The target is an HNH nuclease domain-containing protein from Eubacteriales.

Target sequence: MEAEFNYDLEGSTSTILETERIVKIRKPNKKIGDNLKLLYGYRCQICGQLIGEEFGSHIVEAHHIDYFVSSLNNDASNQLIVCPNHHSIIHDTNPVFDRRRLLYIYKNGLEQKLILNQHLYKARR

Starting nanobody, numbered sequentially along the chain: QVQLVETGGGLVQAGGSLRLSCAASGNTSGIVRLGWYRQAPGKQRELVAAIYLLGTIYYADSVQGRFTISRDNAKNAVYLQMNSLTPEDTAVYFCNAQKIDLEDLLDEEEYWGQGTQVTVSS

Backbone model:
């Protein structure tokens, strides 16, 4: 069962002296997938849906686009934020991700564009 | 850096309403979430409501249906409309911003306002 992600205030911090009006906390070494979830507001990049909102929950997963590079999880260009439904569809149907057009191509010829994209850039070839 | 300044706190009778405002200034590029936390005496600070860059909104269960978060992107401001207040809502309310480095997505920074007191009398 996928647990809901929320950013935690705990971690490495730097604090401004108590007499200052600004309090800053920095969290170095956060996983790129966690920051991508924040960037997309926990919405699926494929369908734009926010799953679990009625229950006070946000359910998305960081999906690695290319399987053979999954050990390089700190590469944002190889990750998408997807809902569990689309994550399962991708795993079940094994579509090809076209880096030139930023879309999935399924074996039946269906092409599926991303509804949301703030971090992927089109390849030149 | 980002500076956050809250206004709108005060004393109100149970059943009443207050509207909190928070203005963000400085280098606001990369802010992905703006929100409100609260902390009652002797309690841990808790997230009350948040609004994300792409429009997602979160409410804590205890305020769902009574509080409304909104923002004005032109003014870099976020608002919390608090209706049907109860003494259990009494707390210091803090504005919060989460900012990520859009170039590499590895670093997150979190900014806090000074807080504004909300007191709900019975």
């Amino acid at each position: 069962m996928e647990a809901e992600f929320n950013y935690d205030l705990e971690g490495s911090t730097s604090t401004i002296l108590e007499t200052e009006r600004i309090v800053k906390i920095r969290k170095p070494n956060k996983k790129i997938g966690d920051n991508l979830k924040l960037l997309y507001g926990y919405r699926c990049q494929i369908c734009g849906q926010l799953i679990g909102e009625e229950f006070g929950s946000h359910i998305v997963e960081a999906h690695h686009i290319d399987y053979f590079v999954s050990s390089l999880n700190n590469d944002a260009s190889n990750q998408l934020i997807v809902c569990p439904n689309h994550h399962s569809i991708i795993h079940d149907t094994n579509p090809v991700f076209d880096r030139r057009r930023l879309l999935y191509i399924y074996k039946n010829g269906l092409e599926q564009k991303l509804i949301l994209n703030q971090h992927l850039y089109k390849a030149r070839r | 850096q980002v500076q956050l300044v809250e206004t709108g706190g005060g004393l109100v009778q149970a059943g009443g309403s207050l509207r909190l405002s928070c203005a963000a200034s400085g280098n606001t590029s990369g802010i992905v979430r703006l929100g409100w936390y609260r902390q009652a005496p002797g309690k841990q600070r808790e997230l009350v409501a948040a609004i994300y860059l792409l429009g997602t909104i979160y409410y804590a269960d205890s305020v769902q249906g009574r509080f409304t978060i909104s923002r004005d992107n032109a003014k870099n401001a976020v608002y919390l409309q608090m209706n049907s207040l109860t003494p259990e809502d009494t707390a210091v309310y803090f504005c919060n911003a989460q900012k990520i480095d859009l170039e590499d997505l590895l670093d997150e920074e979190e900014y806090w306002g000074q807080g504004t007191q909300v007191t709900v009398s019975s």

Every structure and binding effect described here is a computed prediction, not a measurement.

The first step edits the binder from L to V at position 54, in CDR2, where leucine rests against target Y40 and Q118. Which binds more tightly, this variant or the starting baseline?

Prediction: The variant, which becomes the baseline. The binder shifts, and V54 touches only target Y40. A shorter hydrophobic side chain may let the loop settle more comfortably.

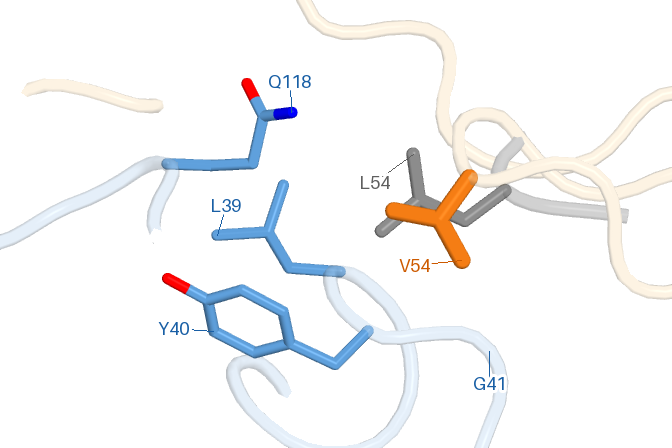
L to V at position 54, with the old side chain gray, the new one orange, and target L39, Y40, G41 and Q118 blue. Throughout, dashed lines are the polar contacts of just the one model drawn; the description keeps to bonds found in a majority of the models.

Binder L105, in CDR3, lies against target I32, L36 and A76, and its backbone hydrogen-bonds to target N35. Would you expect L to G at position 105 to help engagement?

Prediction: No, it should hinder engagement severely, so leucine stays. No reliable binding arrangement emerges. Glycine removes the hydrophobic side chain and probably loosens the backbone that meets target N35.

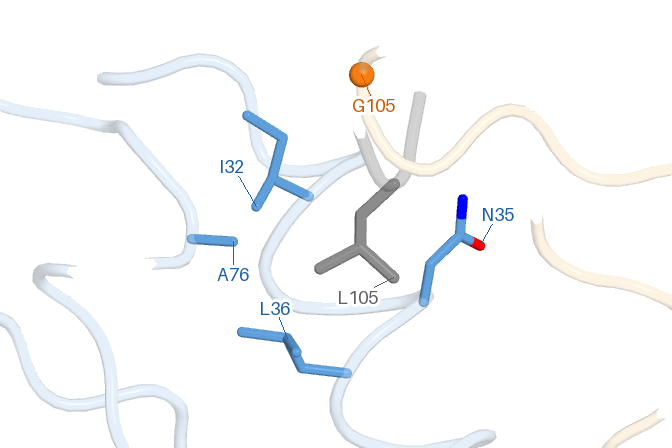
L to G at position 105, beside target I32, N35, L36 and A76.

In CDR2, binder Y52 contacts target G41 and Y42, while T56 touches target G41 and L50 and hydrogen-bonds to R43 and the G41 backbone. In CDR3, L106 meets target K31 and I32. With Y to F at position 52, T to Y at position 56 and L to F at position 106, would this be a poorer binder?

Prediction: Yes, a far poorer one that cannot be placed with confidence, and the baseline stands. Crowding by the added rings or loss of hydrogen bonding could be responsible, but no edit can be singled out.

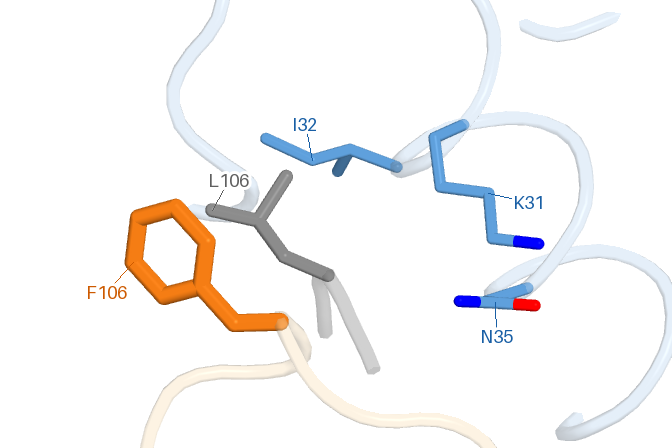
L to F at position 106, laid onto the earlier pose near target K31, I32 and N35.

This step combines I to W at position 57, Y to K at position 58 and D to S at position 104. In CDR2, I57 has no lasting contact and Y58 grazes target E53, while D104 in CDR3 brushes target I32. Would binding suffer?

Prediction: Yes, and the edits are dropped. Binder K58 forms a salt bridge with target E53, while W57 and S104 engage no more than their predecessors. The binder shifts, and T56 loses its contacts with target G41 and L50, which may outweigh the new charge pair.

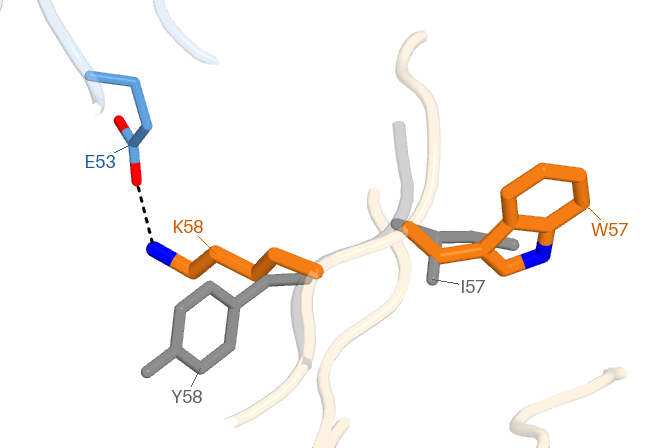
Y to K at position 58 and I to W at position 57, with target E53 and the old binder laid onto the new pose.

Binder V32, in CDR1, sits against target L38 and L39. In CDR3, D104 skims target I32 and E108 forms a salt bridge with target K31. Do V to Y at position 32, D to W at position 104 and E to M at position 108 together strengthen, weaken or preserve binding?

Prediction: They weaken it greatly, leaving no credible placement, and are discarded. Tyrosine may be too large to fit against the target leucines, though the other edits could contribute.

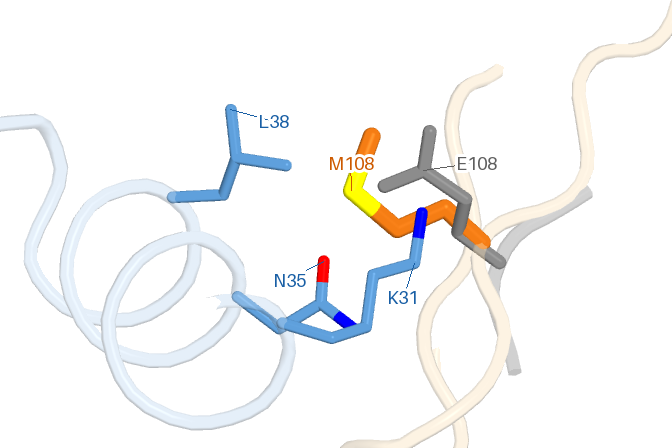
E to M at position 108, laid onto the earlier pose near target K31, N35 and L38.

E to R at position 108 reverses the charge of the binder residue that leans on target K31 and pairs with its charge. Which binds more tightly, variant or baseline?

Prediction: The variant, which is carried forward. R108 hydrogen-bonds to target N35 and lies against target L38, which binder Y52 and Q98 now also touch. Arginine's long stem and polar tip seem to suit this mixed helical surface better than the salt bridge does.

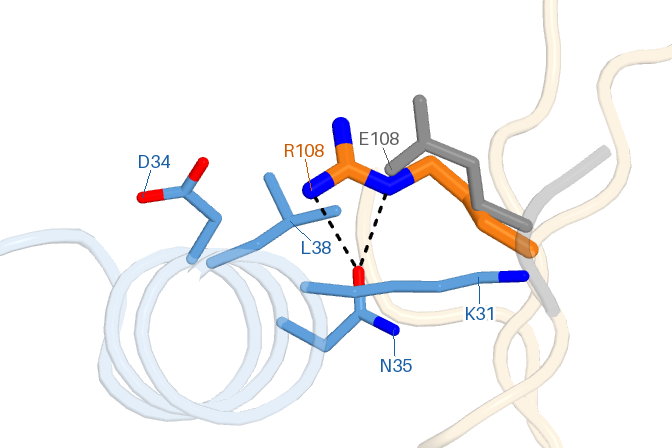
E to R at position 108, beside target K31, D34, N35 and L38.

Binder Y58 makes only glancing contact with target E53. Would you expect Y to K at position 58, on its own, to help engagement?

Prediction: No, it should hinder engagement, and tyrosine stays. K58 rests against target E53 and forms a salt bridge with it, so the contacts do not explain the loss. Perhaps the pairing fails to repay the cost of stripping water from both charges.

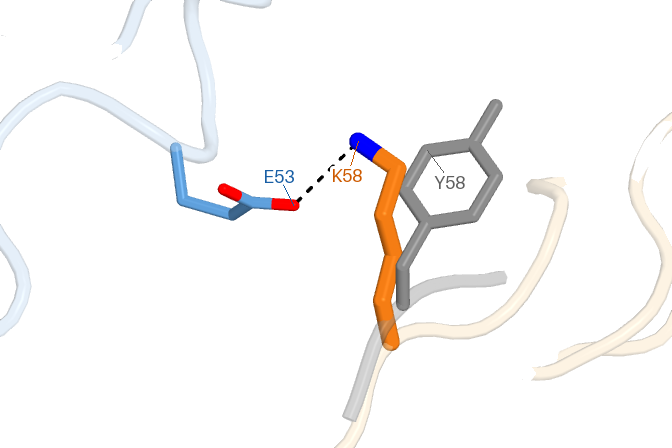
Y to K at position 58, beside target E53.

Suppose V to D at position 54 is made, where the binder's valine meets target Y40. Would this become a poorer binder?

Prediction: Yes, a much poorer one, with no dependable bound arrangement, so valine is kept. Leucine and valine both fit here, which suggests that the site favors a nonpolar side chain and leaves aspartate's charge without a partner.

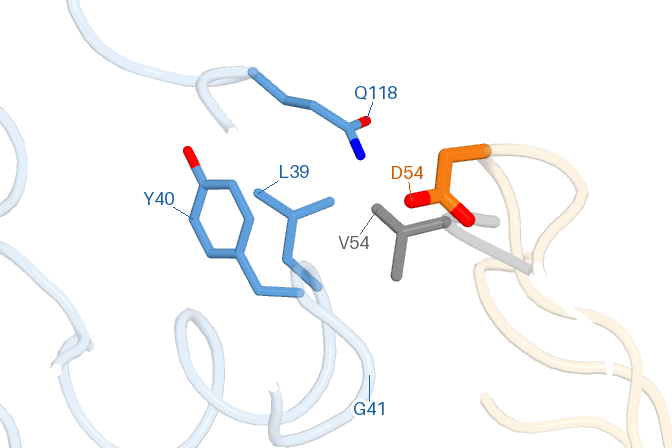
V to D at position 54, beside target L39, Y40, G41 and Q118.

The ring of binder Y52 now spans target L38, G41 and Y42. If Y to I at position 52 were made, would binding suffer?

Prediction: Yes, badly, and the baseline holds. The variant finds no convincing position on the target. Isoleucine is hydrophobic too, but its short, branched shape probably cannot cover the same surface as a flat ring.

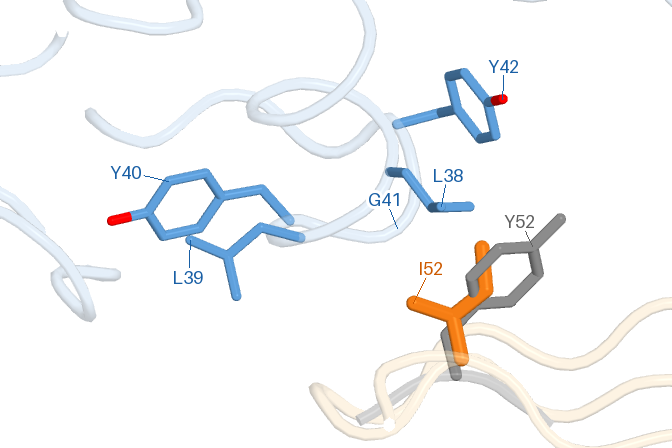
Y to I at position 52, laid onto the earlier pose near target L38 through Y42.

Binder V32 nestles against target L38 and L39. What is your best estimate: does V to I at position 32 strengthen, weaken or preserve binding?

Prediction: It weakens binding, so valine remains. The isoleucine touches the same leucines, but binder Y52 and Q98 lose their hold on target L38. One extra carbon may be enough to push these neighbors away.

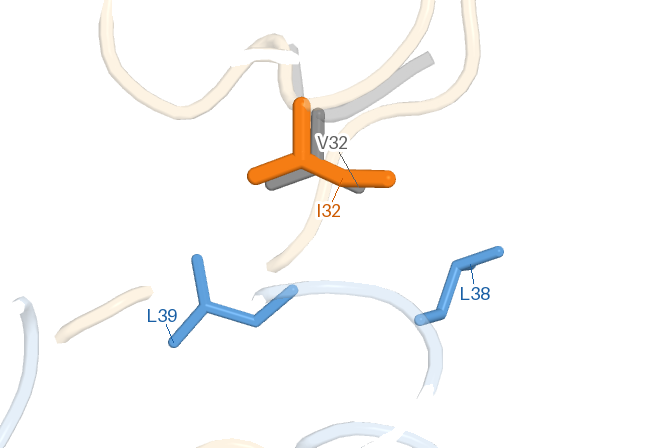
V to I at position 32, beside target L38 and L39.

Binder L105 now contacts target L36, A76 and H119, with its backbone hydrogen-bonded to target N35. Compare L to H at position 105 with the baseline: which binds more tightly?

Prediction: The baseline, by a wide margin, and it is retained. H105 makes no sustained contact and the binder shifts. Binder L106 leaves target I32 to take over the N35 bond and L36 contact, while binder L102 reaches target L39. The polar ring seems unsuited to this hydrophobic patch.

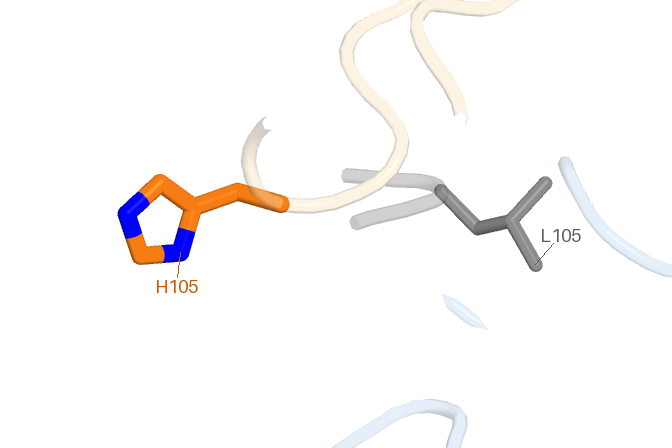
L to H at position 105, with the old binder laid onto the new pose and no target residue close enough to draw.

This step makes L to R at position 53, T to N at position 56 and I to V at position 100. In CDR2, L53 grazes target L39, while T56 touches target G41 and L50 and hydrogen-bonds to R43 and the G41 backbone. In CDR3, I100 meets target N35. Should these edits help engagement?

Prediction: Yes, and all three join the baseline. R53 hydrogen-bonds to target Q118, N56 keeps the bond to target G41 and rests against R43, and V100 still meets target N35. The binder's V54 backbone gains a hydrogen bond to target R43, and L105 gains packing against target N35. The reworked CDR2 hydrogen bonds plausibly help, but credit belongs to the combination.

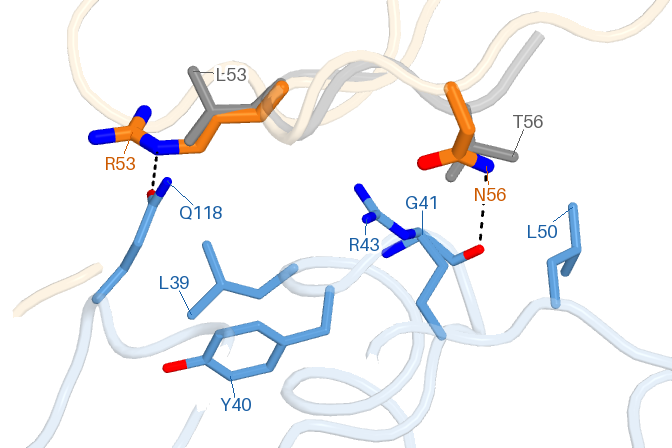
T to N at position 56 and L to R at position 53, near target L39, G41, R43, L50 and Q118.

Binder N56 engages target G41 and R43, Y58 rests on target E53, and D107 in CDR3 brushes target N35. With N to W at position 56, Y to R at position 58 and D to H at position 107, would this be a poorer binder?

Prediction: Yes, a far poorer one, and the edits are dropped. W56 meets target Y42 and H58 instead, R58 has no stable partner, and H107 stays peripheral. Binder Y52 loses target Y42, and V54 loses its bond to target R43. Tryptophan's bulk may disrupt CDR2, though its effect is not isolated.

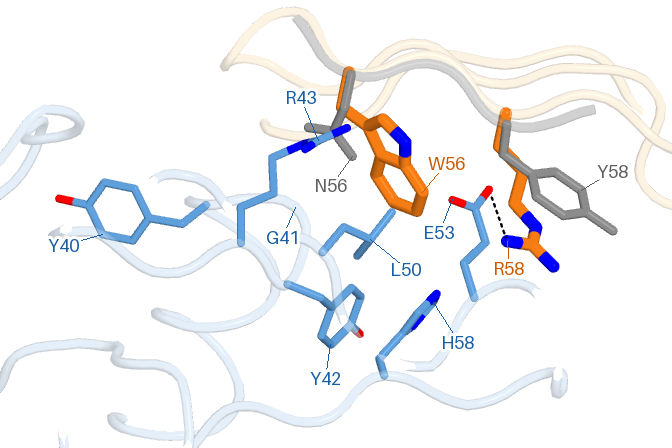
N to W at position 56 and Y to R at position 58, near target G41, Y42, R43, E53 and H58.

Binder T28, in CDR1, has no regular contact, while D104 and D107 skim target I32 and N35, respectively. Would binding suffer from T to I at position 28, D to T at position 104 and D to S at position 107?

Prediction: No, it would hold about steady, and the baseline is unchanged. I28 remains unengaged, T104 grazes target I32 and A76, and S107 brushes target N35. These side chains probably contribute little.

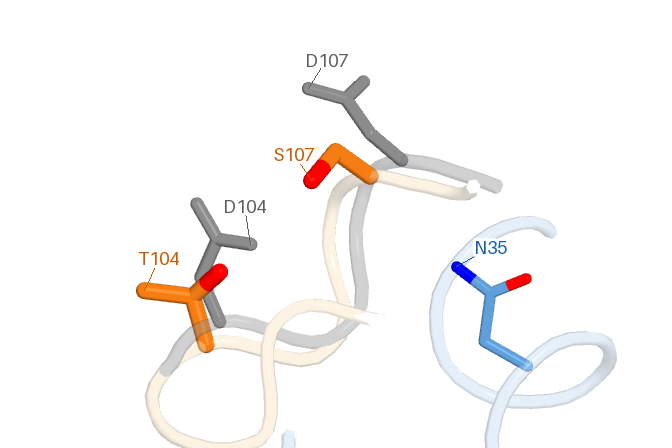
D to T at position 104 and D to S at position 107, with target N35.

Binder E109, in CDR3, has no persistent target contact in this baseline. Does E to D at position 109 strengthen, weaken or preserve binding?

Prediction: It roughly preserves binding and is not adopted. D109 also lacks a partner, so shortening the side chain while keeping its charge likely changes little.

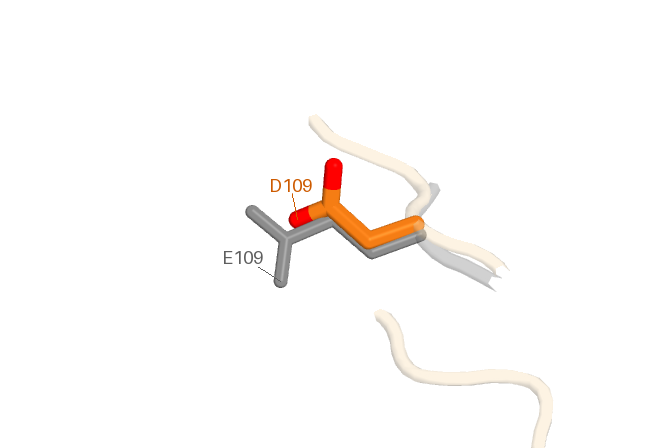
E to D at position 109, with no target residue close enough to draw.

Binder D104 lightly touches target I32. With D to T at position 104 alone, which binds more tightly, variant or baseline?

Prediction: Neither; they look equivalent, and aspartate stays. T104 only skims target I32 and A76, apparently too lightly for the lost charge to matter.

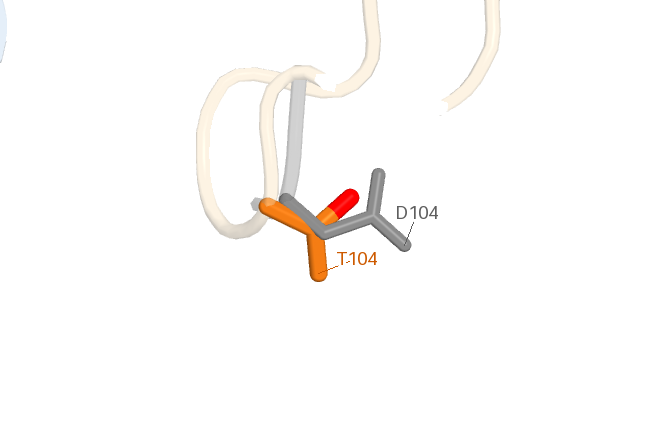
D to T at position 104, with no target residue within drawing range.

Binder D107 has a marginal contact with target N35. Would you expect D to E at position 107 to help engagement?

Prediction: No, engagement seems unaffected, and the edit is not kept. E107 still only grazes target N35, so the extra reach appears to find nothing useful.

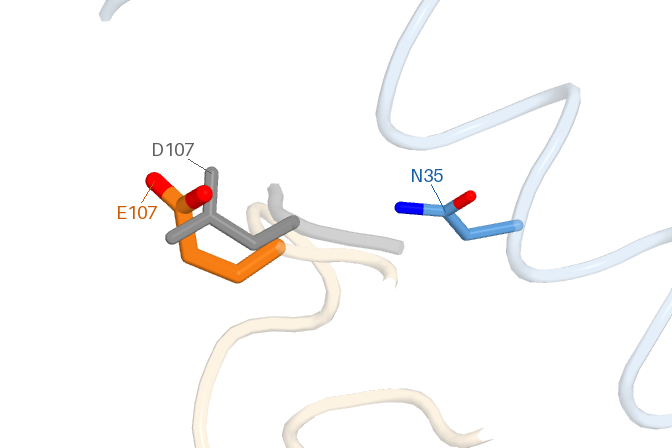
D to E at position 107, beside target N35.

The best design carries L to R at position 53, L to V at position 54, T to N at position 56, I to V at position 100 and E to R at position 108. It is predicted to bind far better than the starting nanobody, with moderate confidence in the modelled interface.

Final sequence: QVQLVETGGGLVQAGGSLRLSCAASGNTSGIVRLGWYRQAPGKQRELVAAIYRVGNIYYADSVQGRFTISRDNAKNAVYLQMNSLTPEDTAVYFCNAQKVDLEDLLDREEYWGQGTQVTVSS

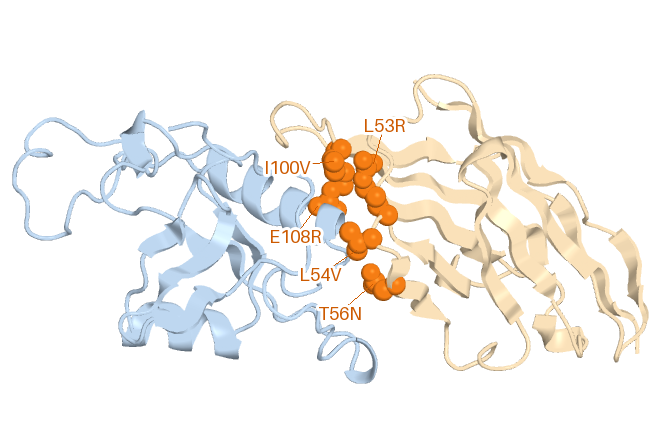
The whole final complex, with the target pale blue, the binder pale orange and side chains that differ from the start as orange spheres.

What does this target want from a binder? The predictions favor closely fitted packing along target L38 through Y42: valine at binder positions 32 and 54, and tyrosine at 52. In CDR3 they favor leucine at 105 against target I32, L36 and A76, with its backbone bonded to N35, and arginine at 108 spanning target N35 and L38. Binder Q98, V100 and L106 add contacts along the same helix. Binder R53 and N56, favored as a set with V100, supply hydrogen bonds to target Q118 and G41.

The predictions argue against extra bulk at binder position 32, isoleucine at 52, aspartate at 54, and glycine or histidine at 105. Large aromatics at 56 are suspect, although they appear only alongside other edits. Tyrosine is preferred to lysine at 58 despite the available salt bridge, while positions 28, 104, 107 and 109 accept modest edits with little predicted effect.